# Reading an interface: a minibinder on a phage tail assembly protein

The target is a phage tail assembly protein, and the binder is a 91-residue minibinder. Every structure and every outcome here is computed; nothing has been measured in a laboratory, so whether any design really binds is unknown.

Target sequence: MNAVIDPKEFDAAQAAAAKAAAAADPYTYTHKLQKPLDYEGKHYESLTFNWGKLTGNDSIAIEAELTALNQPVIIPSMSAGYLIRMACRACTEPIGVDVIGAMSIRDYNTIRTKARNFLLRSDL

Starting design: SISEEALESMLAIINRVDLYAEQQPPRARRALYALMLGLIIALKSGRSTEELVRLMRRAFEAAERDPGLDEQDKAFVRSQRERLEEFAASQ

Predicted structure:
């Protein structure tokens, strides 16, 4: 028994920590654009990425696409082309790399970073 | 194993190296990507926070001696090693 802590207060603290951990969903990321984008007649203010829907088939398709562009992937987590295509495939809206490429550099960099973090965490 | 705090801190360092490297000319960029690769390998190889820090430090030390980096780039590399050392000191 920890003599400094009331057992009831200890249990409440653990429940709050578990609730906070449950609220942090590592498989979903909603990005609010720092600079809203108007592209090809559509207005974007936020995008949601569901990393959890990705499968090995997505990775195979991304690598085939980049190979066809003469940009073969050596290390996926270090390839901007891989990361943005992974984000496109995870997006709940149907977007292509052209939409991500039209974003401000700040928004582009944030989405790329989030994609890399998911990929690196998945390798652990 | 690696703590969540360590993982977040190390991912932040890796991402800052990437963002800086993307702004550099090819010779410097290649050297910084070699650093980034070393950091990623360290992240995947470390079995404890202490081992992770040790492996990342070795990657930084190699980068600080890379002839492809000028003094401005080496100052950036040192600044990120300092962030690693600040994390280590907080453990």
């Amino acid at each position: 028994m920890n003599a400094v802590i009331d057992p009831k207060e200890f249990d409440a603290a653990q429940a709050a920590a578990a609730k906070a951990a449950a609220a942090a969903d590592p498989y979903t990321y909603t990005h609010k654009l720092q600079k809203p984008l108007d592209y090809e007649g559509k207005h974007y203010e936020s995008l949601t990425f569901n990393w959890g829907k990705l499968t090995g088939n997505d990775s195979i398709a991304i690598e085939a696409e980049l190979t066809a562009l003469n940009q073969p992937v050596i290390i996926p987590s270090m390839s901007a082309g891989y990361l943005i295509r992974m984000a496109c495939r995870a997006c709940t809206e149907p977007i292509g790399v052209d939409v991500i490429g039209a974003m401000s550099i700040r928004d582009y960099n944030t989405i790329r970073t989030k994609a890399r973090n998911f990929l690196l965490r998945s390798d652990l | 194993s690696i703590s969540e705090e360590a993982l977040e801190s190390m991912l932040a360092i890796i991402n800052r190296v990437d963002l800086y490297a993307e702004q550099q000319p090819p010779r410097a960029r290649r050297a910084l990507y070699a650093l980034m690769l070393g950091l990623i390998i360290a992240l995947k190889s470390g079995r404890s926070t202490e081992e992770l820090v040790r492996l990342m430090r070795r990657a930084f030390e190699a980068a600080e001696r890379d002839p492809g980096l000028d003094e401005q780039d080496k100052a950036f590399v040192r600044s990120q090693r300092e962030r690693l050392e600040e994390f280590a000191a907080s453990q």

In the starting model, helices 1 and 2 of the binder supply the main contacts. On helix 1, binder E4 and E8 form salt bridges with target R121, while binder L7 and L11 lie against the end of the same target helix, around L120 and L124. Further along, binder N15 hydrogen-bonds to target R116 and N117, and binder D18 pairs with target R112 and R116. On helix 2, binder Y33, M36, L37 and I40 cover target M78 and its neighbors, and binder K44 pairs with target D123.

Each trial below edits the best design so far. Try to predict the outcome before reading the result.

## Helix 1 along the target's arginine-bearing helix

Trial 1 makes two neighboring edits, D18->E and L19->F. Binder D18 forms salt bridges with target R112 and R116, and binder L19 rests on target N109. Can both positions take a larger side chain of similar character?

Result: the edited design is expected to be a much weaker binder, so the start remains the best design so far. E18 keeps both salt bridges and F19 still meets N109, while binder M36 loses its contact with R116. These contacts don't explain so large a drop; the added size may fit poorly.

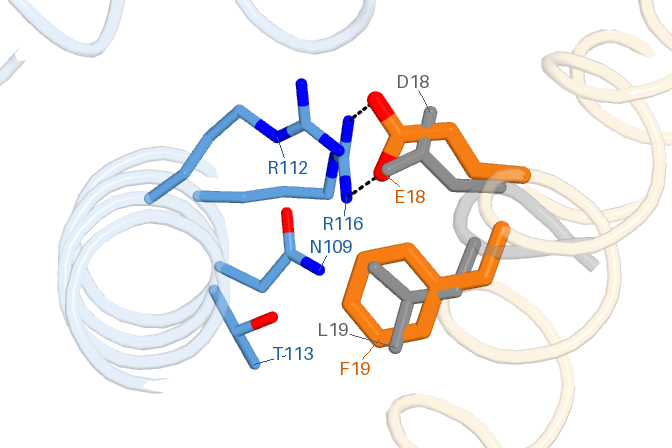
Close-up of D18->E and L19->F beside target N109, R112, T113 and R116, with the old side chains gray, the new ones orange and the target's residues blue. Here and below, any dashes link polar atoms that lie close in one sampled model; a bond that most other predictions lack is treated as absent in the text.

Trial 2 makes four edits: E4->Y, E8->D, N15->Y and D18->Q. Binder E4 and E8 pair with target R121, N15 touches T113 and hydrogen-bonds to R116 and N117, and D18 pairs with R112 and R116. How much does this row depend on its exact side chains?

Result: predicted binding is greatly reduced, and the edits are dropped. The model finds no pose it can trust, so there are no new contacts to read. A likely factor is charge: E4->Y and D18->Q each remove a negative charge that faces arginine.

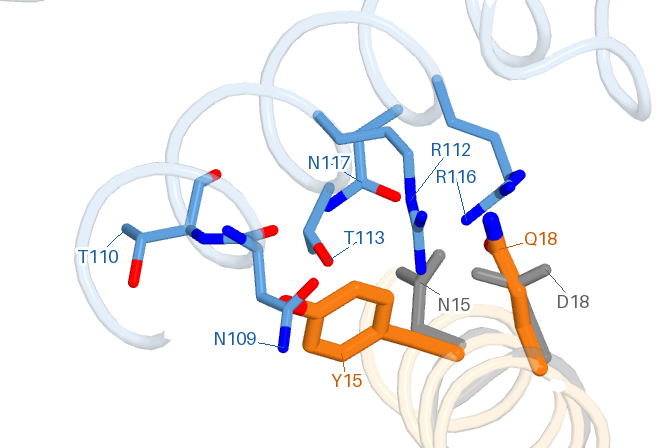
Close-up of N15->Y and D18->Q laid onto the earlier design's pose, near target N109, T110, R112, T113, R116 and N117.

Trial 3 pairs L11->Q with D18->W. Binder L11 sits against target N117, L120 and R121, and D18 again faces R112 and R116. What happens when a greasy residue turns polar and an acid turns aromatic?

Result: this pair is expected to reduce affinity by a large margin, and the best design so far is unchanged. No reliable pose emerges. Plausibly, glutamine is a poor partner for L120 and tryptophan cannot replace the acid's charge, but the two effects are not separated.

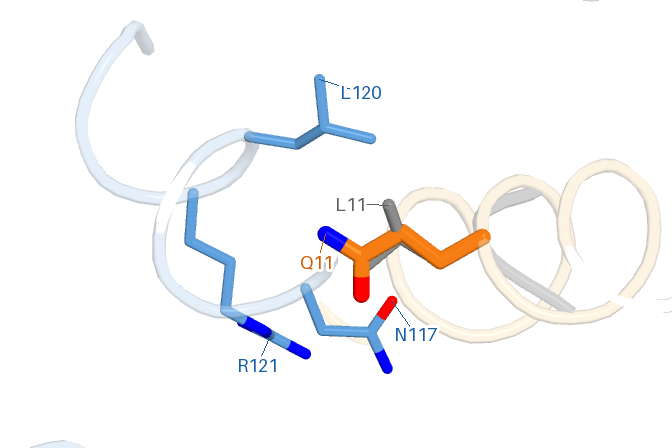
Close-up of L11->Q laid onto the earlier design's pose, near target N117, L120 and R121.

Trial 4 combines L7->M, E8->M, N15->D and K44->L. Binder L7 lies against target R121 and L124, E8 pairs with R121, N15 bonds to R116 and N117, and K44 on helix 2 pairs with D123. Does a greasier, less charged set suit this surface?

Result: the design is expected to be a far weaker binder, and none of the four edits is kept. The modelled complex does not settle. One probable cause is that E8->M and K44->L give up the charges that answer R121 and D123.

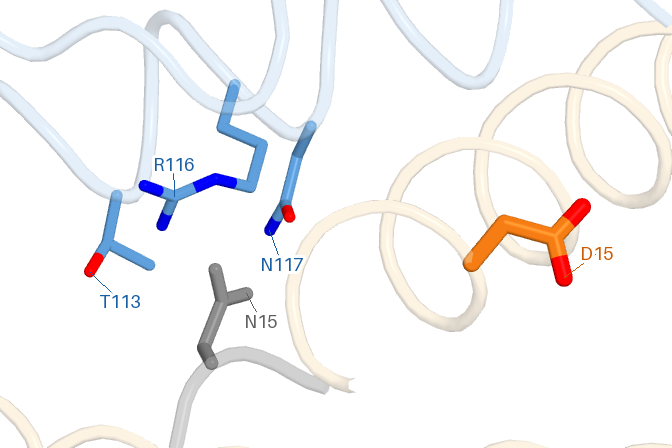
Close-up of N15->D laid onto the earlier design's pose, near target T113, R116 and N117.

Trial 5 makes the edits E4->D, L7->D, L11->D and L37->Y. Binder E4 pairs with target R121, L7 and L11 cover L120, R121 and L124 between them, and L37 on helix 2 rests on I75 and M78. With R121 close by, can extra acids replace the leucines?

Result: predicted binding falls steeply, and the best design so far stands. Again there is no dependable pose. The likely problem is that two aspartates put charge where leucines had covered greasy L120 and L124.

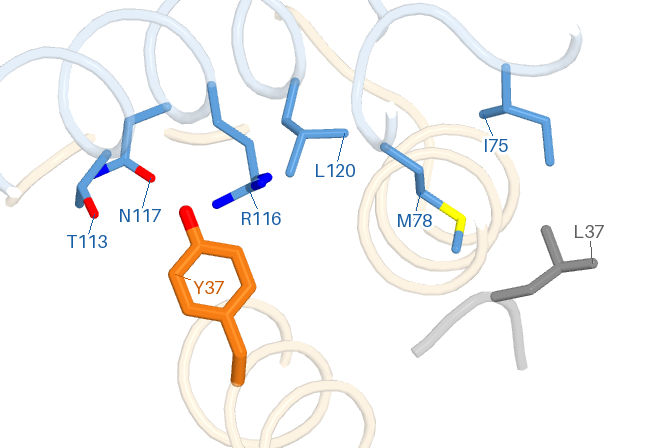
Close-up of L37->Y laid onto the earlier design's pose, near target I75, M78, T113, R116, N117 and L120.

Trial 6 tests E8->Q and L11->T. Binder E8 forms a salt bridge with target R121, and L11 touches N117, L120 and R121. Are milder, uncharged replacements tolerated?

Result: these edits are expected to reduce affinity strongly, and they are not carried forward. Q8 only grazes target A22, and T11 keeps L120 alone. The smaller T11 probably covers less of the target, and Q8 has no charge to offer R121.

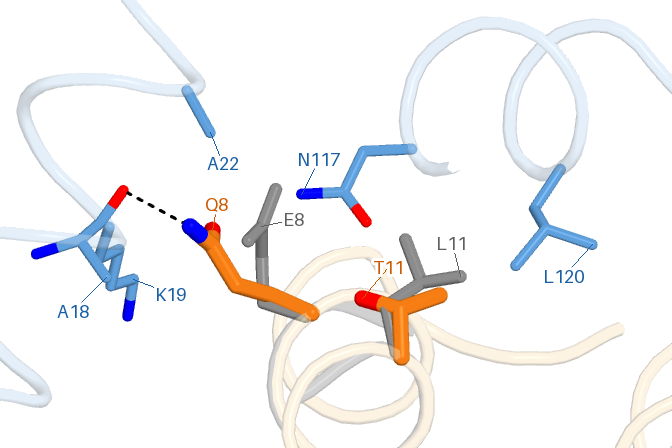
Close-up of L11->T and E8->Q, with the old binder laid onto the new pose, near target A18, K19, A22, N117 and L120.

## The R112 end of helix 1, and out to helix 4

Trial 7 makes four edits: L7->I, E22->R, Q72->E and R83->A. Binder L7 touches target R121 and L124, and E22 just reaches R112. Q72 and R83, on helix 4, have no steady contact with the target. Does it matter that E22->R sets a positive charge near target arginines?

Result: predicted binding is improved, and all four edits are carried into the best design so far. I7 rests on L124, while R22 lies along R112 with its like charge close to R112 and R116. E72 and A83 still lack steady contacts. Charge alone would argue against R22, so the contacts don't explain the gain, and no single edit can claim it.

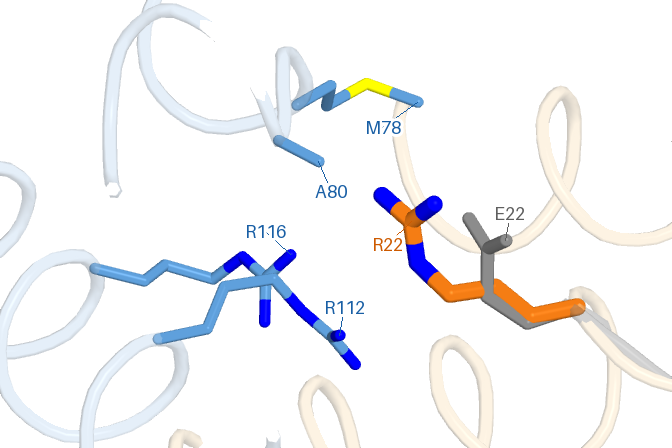
Close-up of E22->R, with the old binder laid onto the new pose, near target M78, A80, R112 and R116.

Trial 8 edits the same region with D18->E and R22->E. Binder D18 pairs with target R112 and R116, and R22 lies along R112 despite the matching charge. Would two glutamates serve these arginines better?

Result: the double edit is expected to be a weaker binder, and D18 and R22 stay. E18 retains both salt bridges, but E22 merely skims R112, and the whole pose shifts. Lost contact from the R22 side chain may contribute, although the edits are not tested apart.

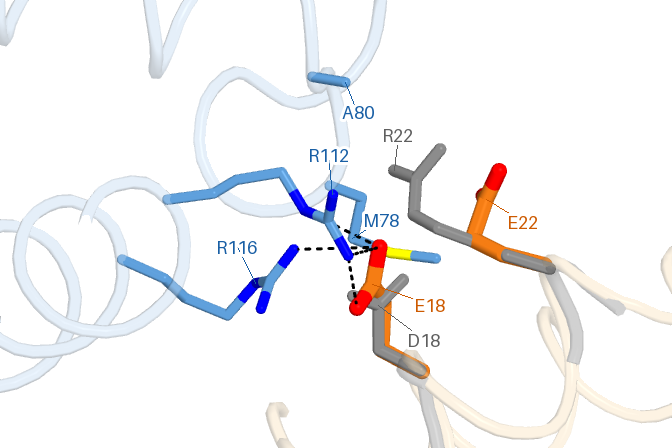
Close-up of D18->E and R22->E near target M78, A80, R112 and R116.

Trial 9 joins Y33->E on helix 2 with Q80->L on helix 4. Binder Y33 rests on target M78, and Q80 has no steady contact. Is it worth trading an aromatic for an acid in one place and a polar residue for a greasy one in another?

Result: this pair is expected to enhance affinity, and both edits join the best design so far. E33 has only a slight touch on M78, while L80 reaches target I5 and F10. Nearby, binder E5 now lies against A15 and A18, and E8 against A17. The greasy match of L80 with I5 and F10 is the likeliest help, but the edits arrive together.

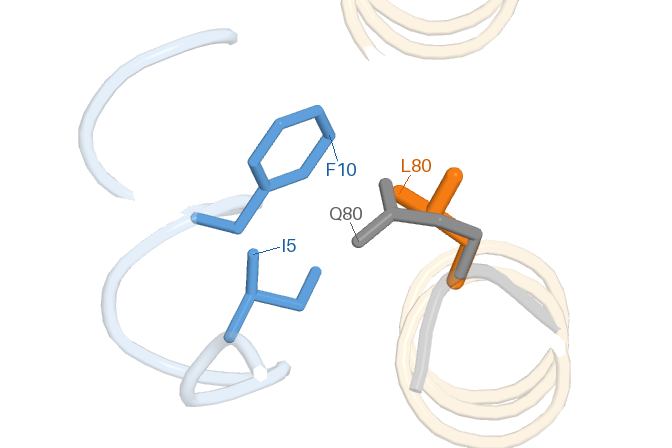
Close-up of Q80->L, with the old binder laid onto the new pose, near target I5 and F10.

Trial 10 makes the edits L43->Y and S79->E. Binder L43, on helix 2, touches target L124. Binder S79, on helix 4, rests on V4 and I5, and its side chain hydrogen-bonds to the backbone of I5. Can both positions grow and become more polar?

Result: predicted binding is reduced, and both edits are discarded. Y43 gains a hydrogen bond to the backbone of L120, but E79 has no steady contact. The pose moves, and the contacts of E5 and E8 with A15, A17 and A18 disappear. A charged E79 probably sits poorly beside greasy V4 and I5.

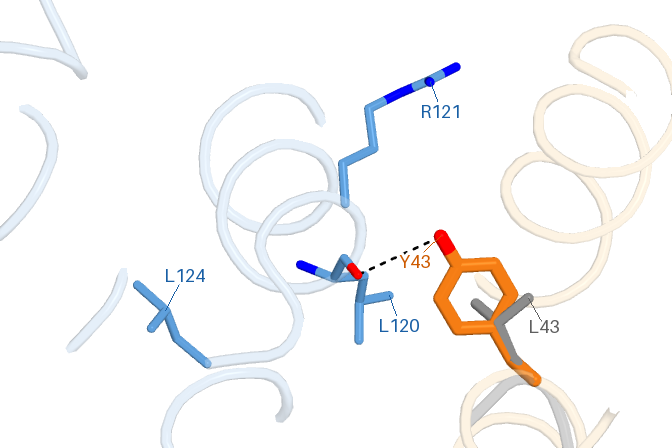
Close-up of L43->Y near target L120, R121 and L124.

## Helix 4 beside the target's first helix

Trial 11 makes two edits, E82->G and E86->Y. Binder E82 rests on target P7, and E86 on P7 and K8. What do a tiny residue and a large aromatic do here?

Result: predicted binding is essentially unchanged, and the best design so far keeps its glutamates. G82 has little hold on P7, while Y86 covers P7, K8 and D11. A small loss and a small gain may cancel, though the pair can't show that.

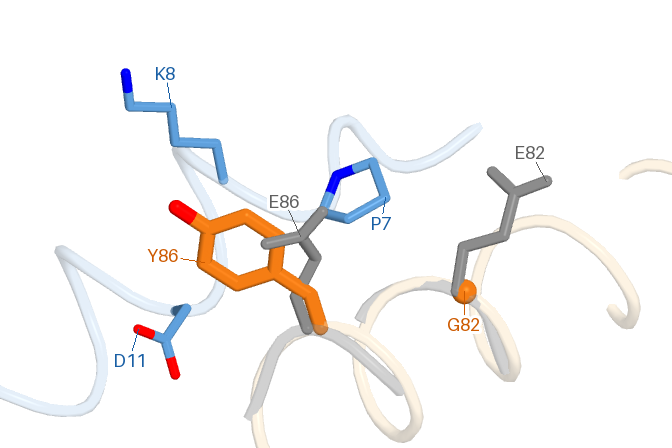
Close-up of E86->Y and E82->G near target P7, K8 and D11.

Trial 12 combines S9->D on helix 1 with F76->H on helix 4. Binder S9 brushes target F10 and Q14, and F76 lies against A3. Does either position need what it has?

Result: the design is expected to be a weaker binder, and the edits are left out. Neither D9 nor H76 holds a steady contact, the pose shifts, and the contacts of E5 and E8 with the target's alanines are lost. Histidine is smaller and more polar than phenylalanine, which may be why A3 is no longer covered.

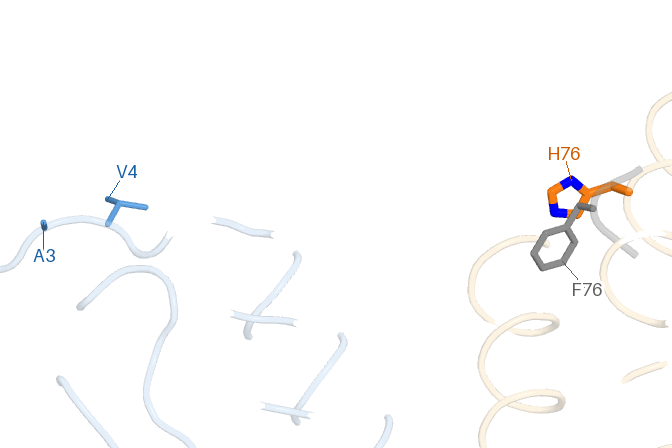
Close-up of F76->H near target A3 and V4.

Trial 13 tests N15->A together with L80->F. Binder N15 touches target T113 and hydrogen-bonds to R116 and N117, and L80 rests on I5 and F10. Which matters more, the polar group or the greasy shape?

Result: the pair is expected to reduce affinity by a wide margin, so N15 and L80 remain. F80 still meets I5 and F10, whereas A15 scarcely reaches T113 and R116. Alanine's side chain cannot hydrogen-bond, a likely part of the loss, though L80->F is not cleared.

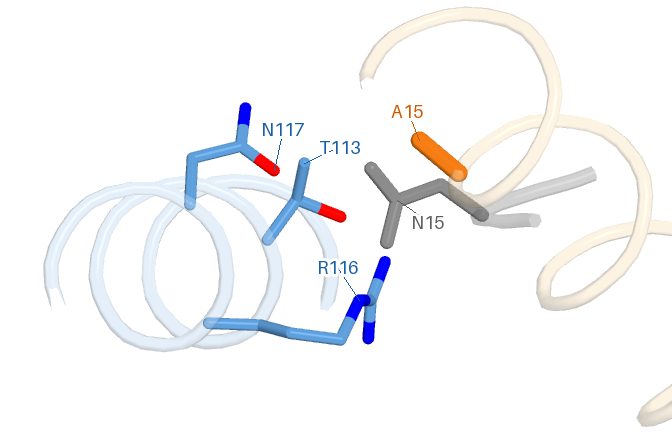
Close-up of N15->A near target T113, R116 and N117.

## Where the three helices share the load

Trial 14 makes four edits: I7->H, I40->R, A75->N and E82->G. Binder I7 lies against target R121 and L124, I40 covers M78 and L120, A75 just meets V4, and E82 rests on P7. How well does this set accept polar and charged residues?

Result: predicted binding drops sharply, and nothing is carried forward. The model gives no settled arrangement. I40->R is a reasonable suspect, since it sets a charge against greasy M78 and L120, but the other edits share the blame.

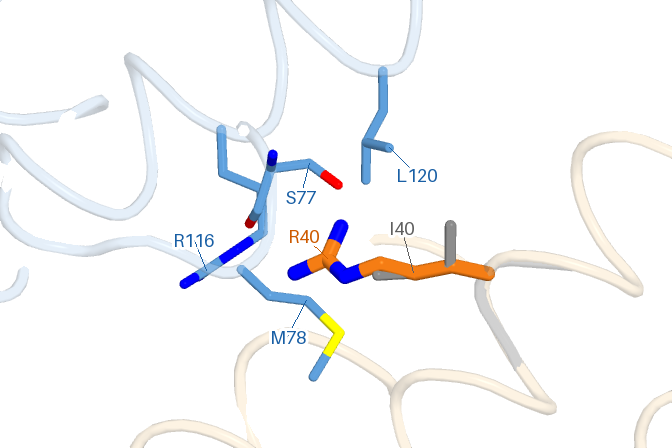
Close-up of I40->R laid onto the earlier design's pose, near target S77, M78, R116 and L120.

Trial 15 swaps two leucines for tyrosines, L11->Y and L43->Y. Binder L11 touches target N117, L120 and R121, and L43 touches L124. Can tyrosine keep the greasy contact and add a polar one?

Result: the design is expected to be a much weaker binder, and both leucines stay. Y11 does keep its neighbors and adds a hydrogen bond to the backbone of R121, and Y43 meets L120 and L124. Yet E5 loses A15, I7 loses L124 and E8 loses A17. Tyrosine's bulk may crowd out these neighbors.

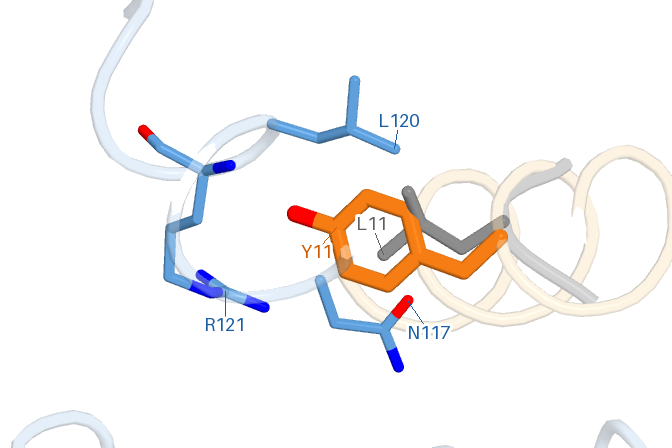
Close-up of L11->Y near target N117, L120 and R121.

Trial 16 makes the edits E4->R, I40->V, F76->W and A83->S. Binder E4 pairs with target R121, I40 rests on M78 and L120, F76 on A3, and A83 on P7 and F10. Do new polar contacts make up for altered greasy ones?

Result: predicted binding is heavily reduced, and all four edits are rejected. R4 hydrogen-bonds to the backbone of A22 and A24, and S83 to D11, but V40 has only a loose touch on S77 and L120, and W76 has no steady contact. Losing the E4 charge opposite R121 probably hurts, as one factor among several.

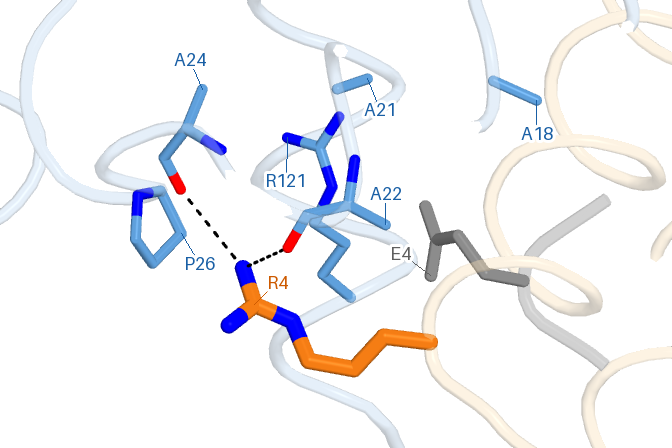
Close-up of E4->R near target A18, A21, A22, A24, P26 and R121.

Trial 17 edits helix 1 with E8->L and N15->K. Binder E8 rests on target A17, A18 and A21 while pairing with R121, and N15 bonds to R116 and N117. With alanines so near, would leucine do better at position 8?

Result: the pair is expected to reduce affinity greatly, and the best design so far holds. No trustworthy pose appears. Both edits run against the local charge: leucine cannot pair with R121, and K15 brings a positive charge toward R116.

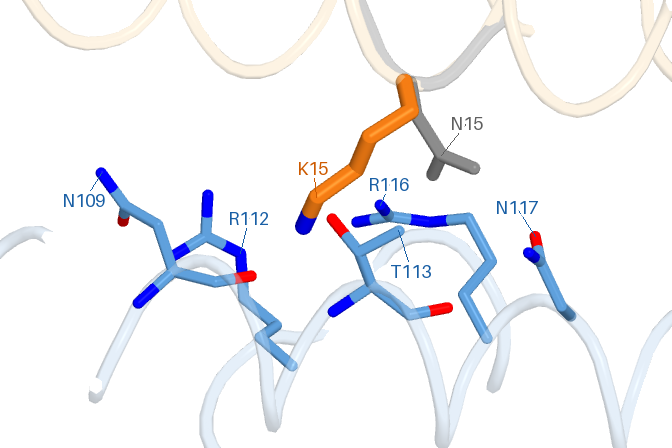
Close-up of N15->K laid onto the earlier design's pose, near target N109, R112, T113, R116 and N117.

Trial 18 makes the edits L19->Y and F76->H. Binder L19 rests on target N109, and F76 on A3. Is a larger aromatic welcome at one end while a smaller, more polar ring replaces phenylalanine at the other?

Result: predicted binding is strongly reduced, and neither edit is kept. Y19 has just a faint contact with N109, H76 has none that lasts, and the pose shifts, costing E5 and E8 their alanine contacts. Tyrosine's extra size may not fit at position 19, but F76->H is an equal suspect.

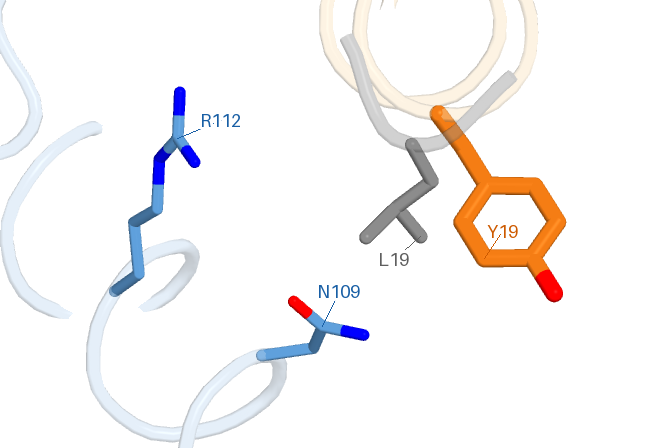
Close-up of L19->Y near target N109 and R112.

The overall best is the design reached in trial 9. It differs from the start by L7->I, E22->R, Y33->E, Q72->E, Q80->L and R83->A, and it is predicted to bind better than the start.

Final design: SISEEAIESMLAIINRVDLYARQQPPRARRALEALMLGLIIALKSGRSTEELVRLMRRAFEAAERDPGLDEEDKAFVRSLREALEEFAASQ

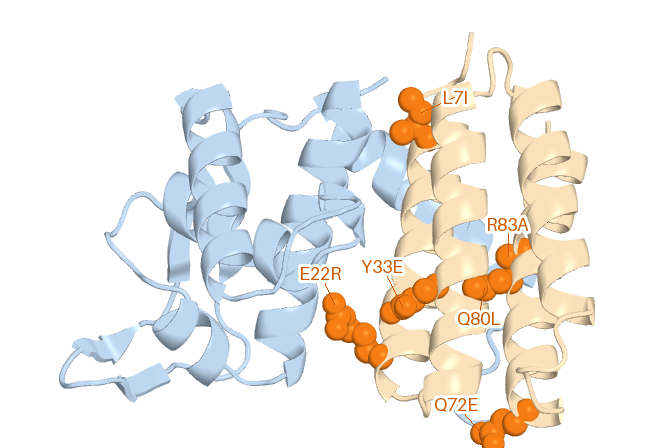
The whole final complex, with the target pale blue, the binder pale orange and the side chains that differ from the start shown as orange spheres.

## What this target wants from a binder

The predictions favor a helix 1 that carries acids opposite the target's arginines: E4 and E8 at R121, D18 at R112 and R116. Charge alone is not enough, because sets containing E4->D, E8->D or D18->E also fall. Between the acids, position 11 favors leucine; glutamine, aspartate, threonine and tyrosine all appear in much weaker designs. Position 15 favors asparagine, with tyrosine, aspartate, alanine and lysine all in losing sets. Position 19 favors leucine over the larger aromatics tried, and position 7 a greasy residue such as isoleucine.

On helix 2, the predictions favor greasy L37, I40 and L43 near M78, L120 and L124, and K44 opposite D123. On helix 4, they favor L80 at I5 and F10, F76 at A3 and a small S79 beside V4 and I5. Positions 82 and 86 look more forgiving, since changing both together leaves the prediction level.

What to avoid is charge against the greasy patches, lost charge opposite R121, and extra bulk where leucine already fits. A new hydrogen bond is no guarantee either, as the tyrosine edits show. Nearly all these lessons keep some doubt, because the edits always came in groups. R22 is the clearest caution: it belongs to an improved set despite sitting near like charges, and the contacts do not say why.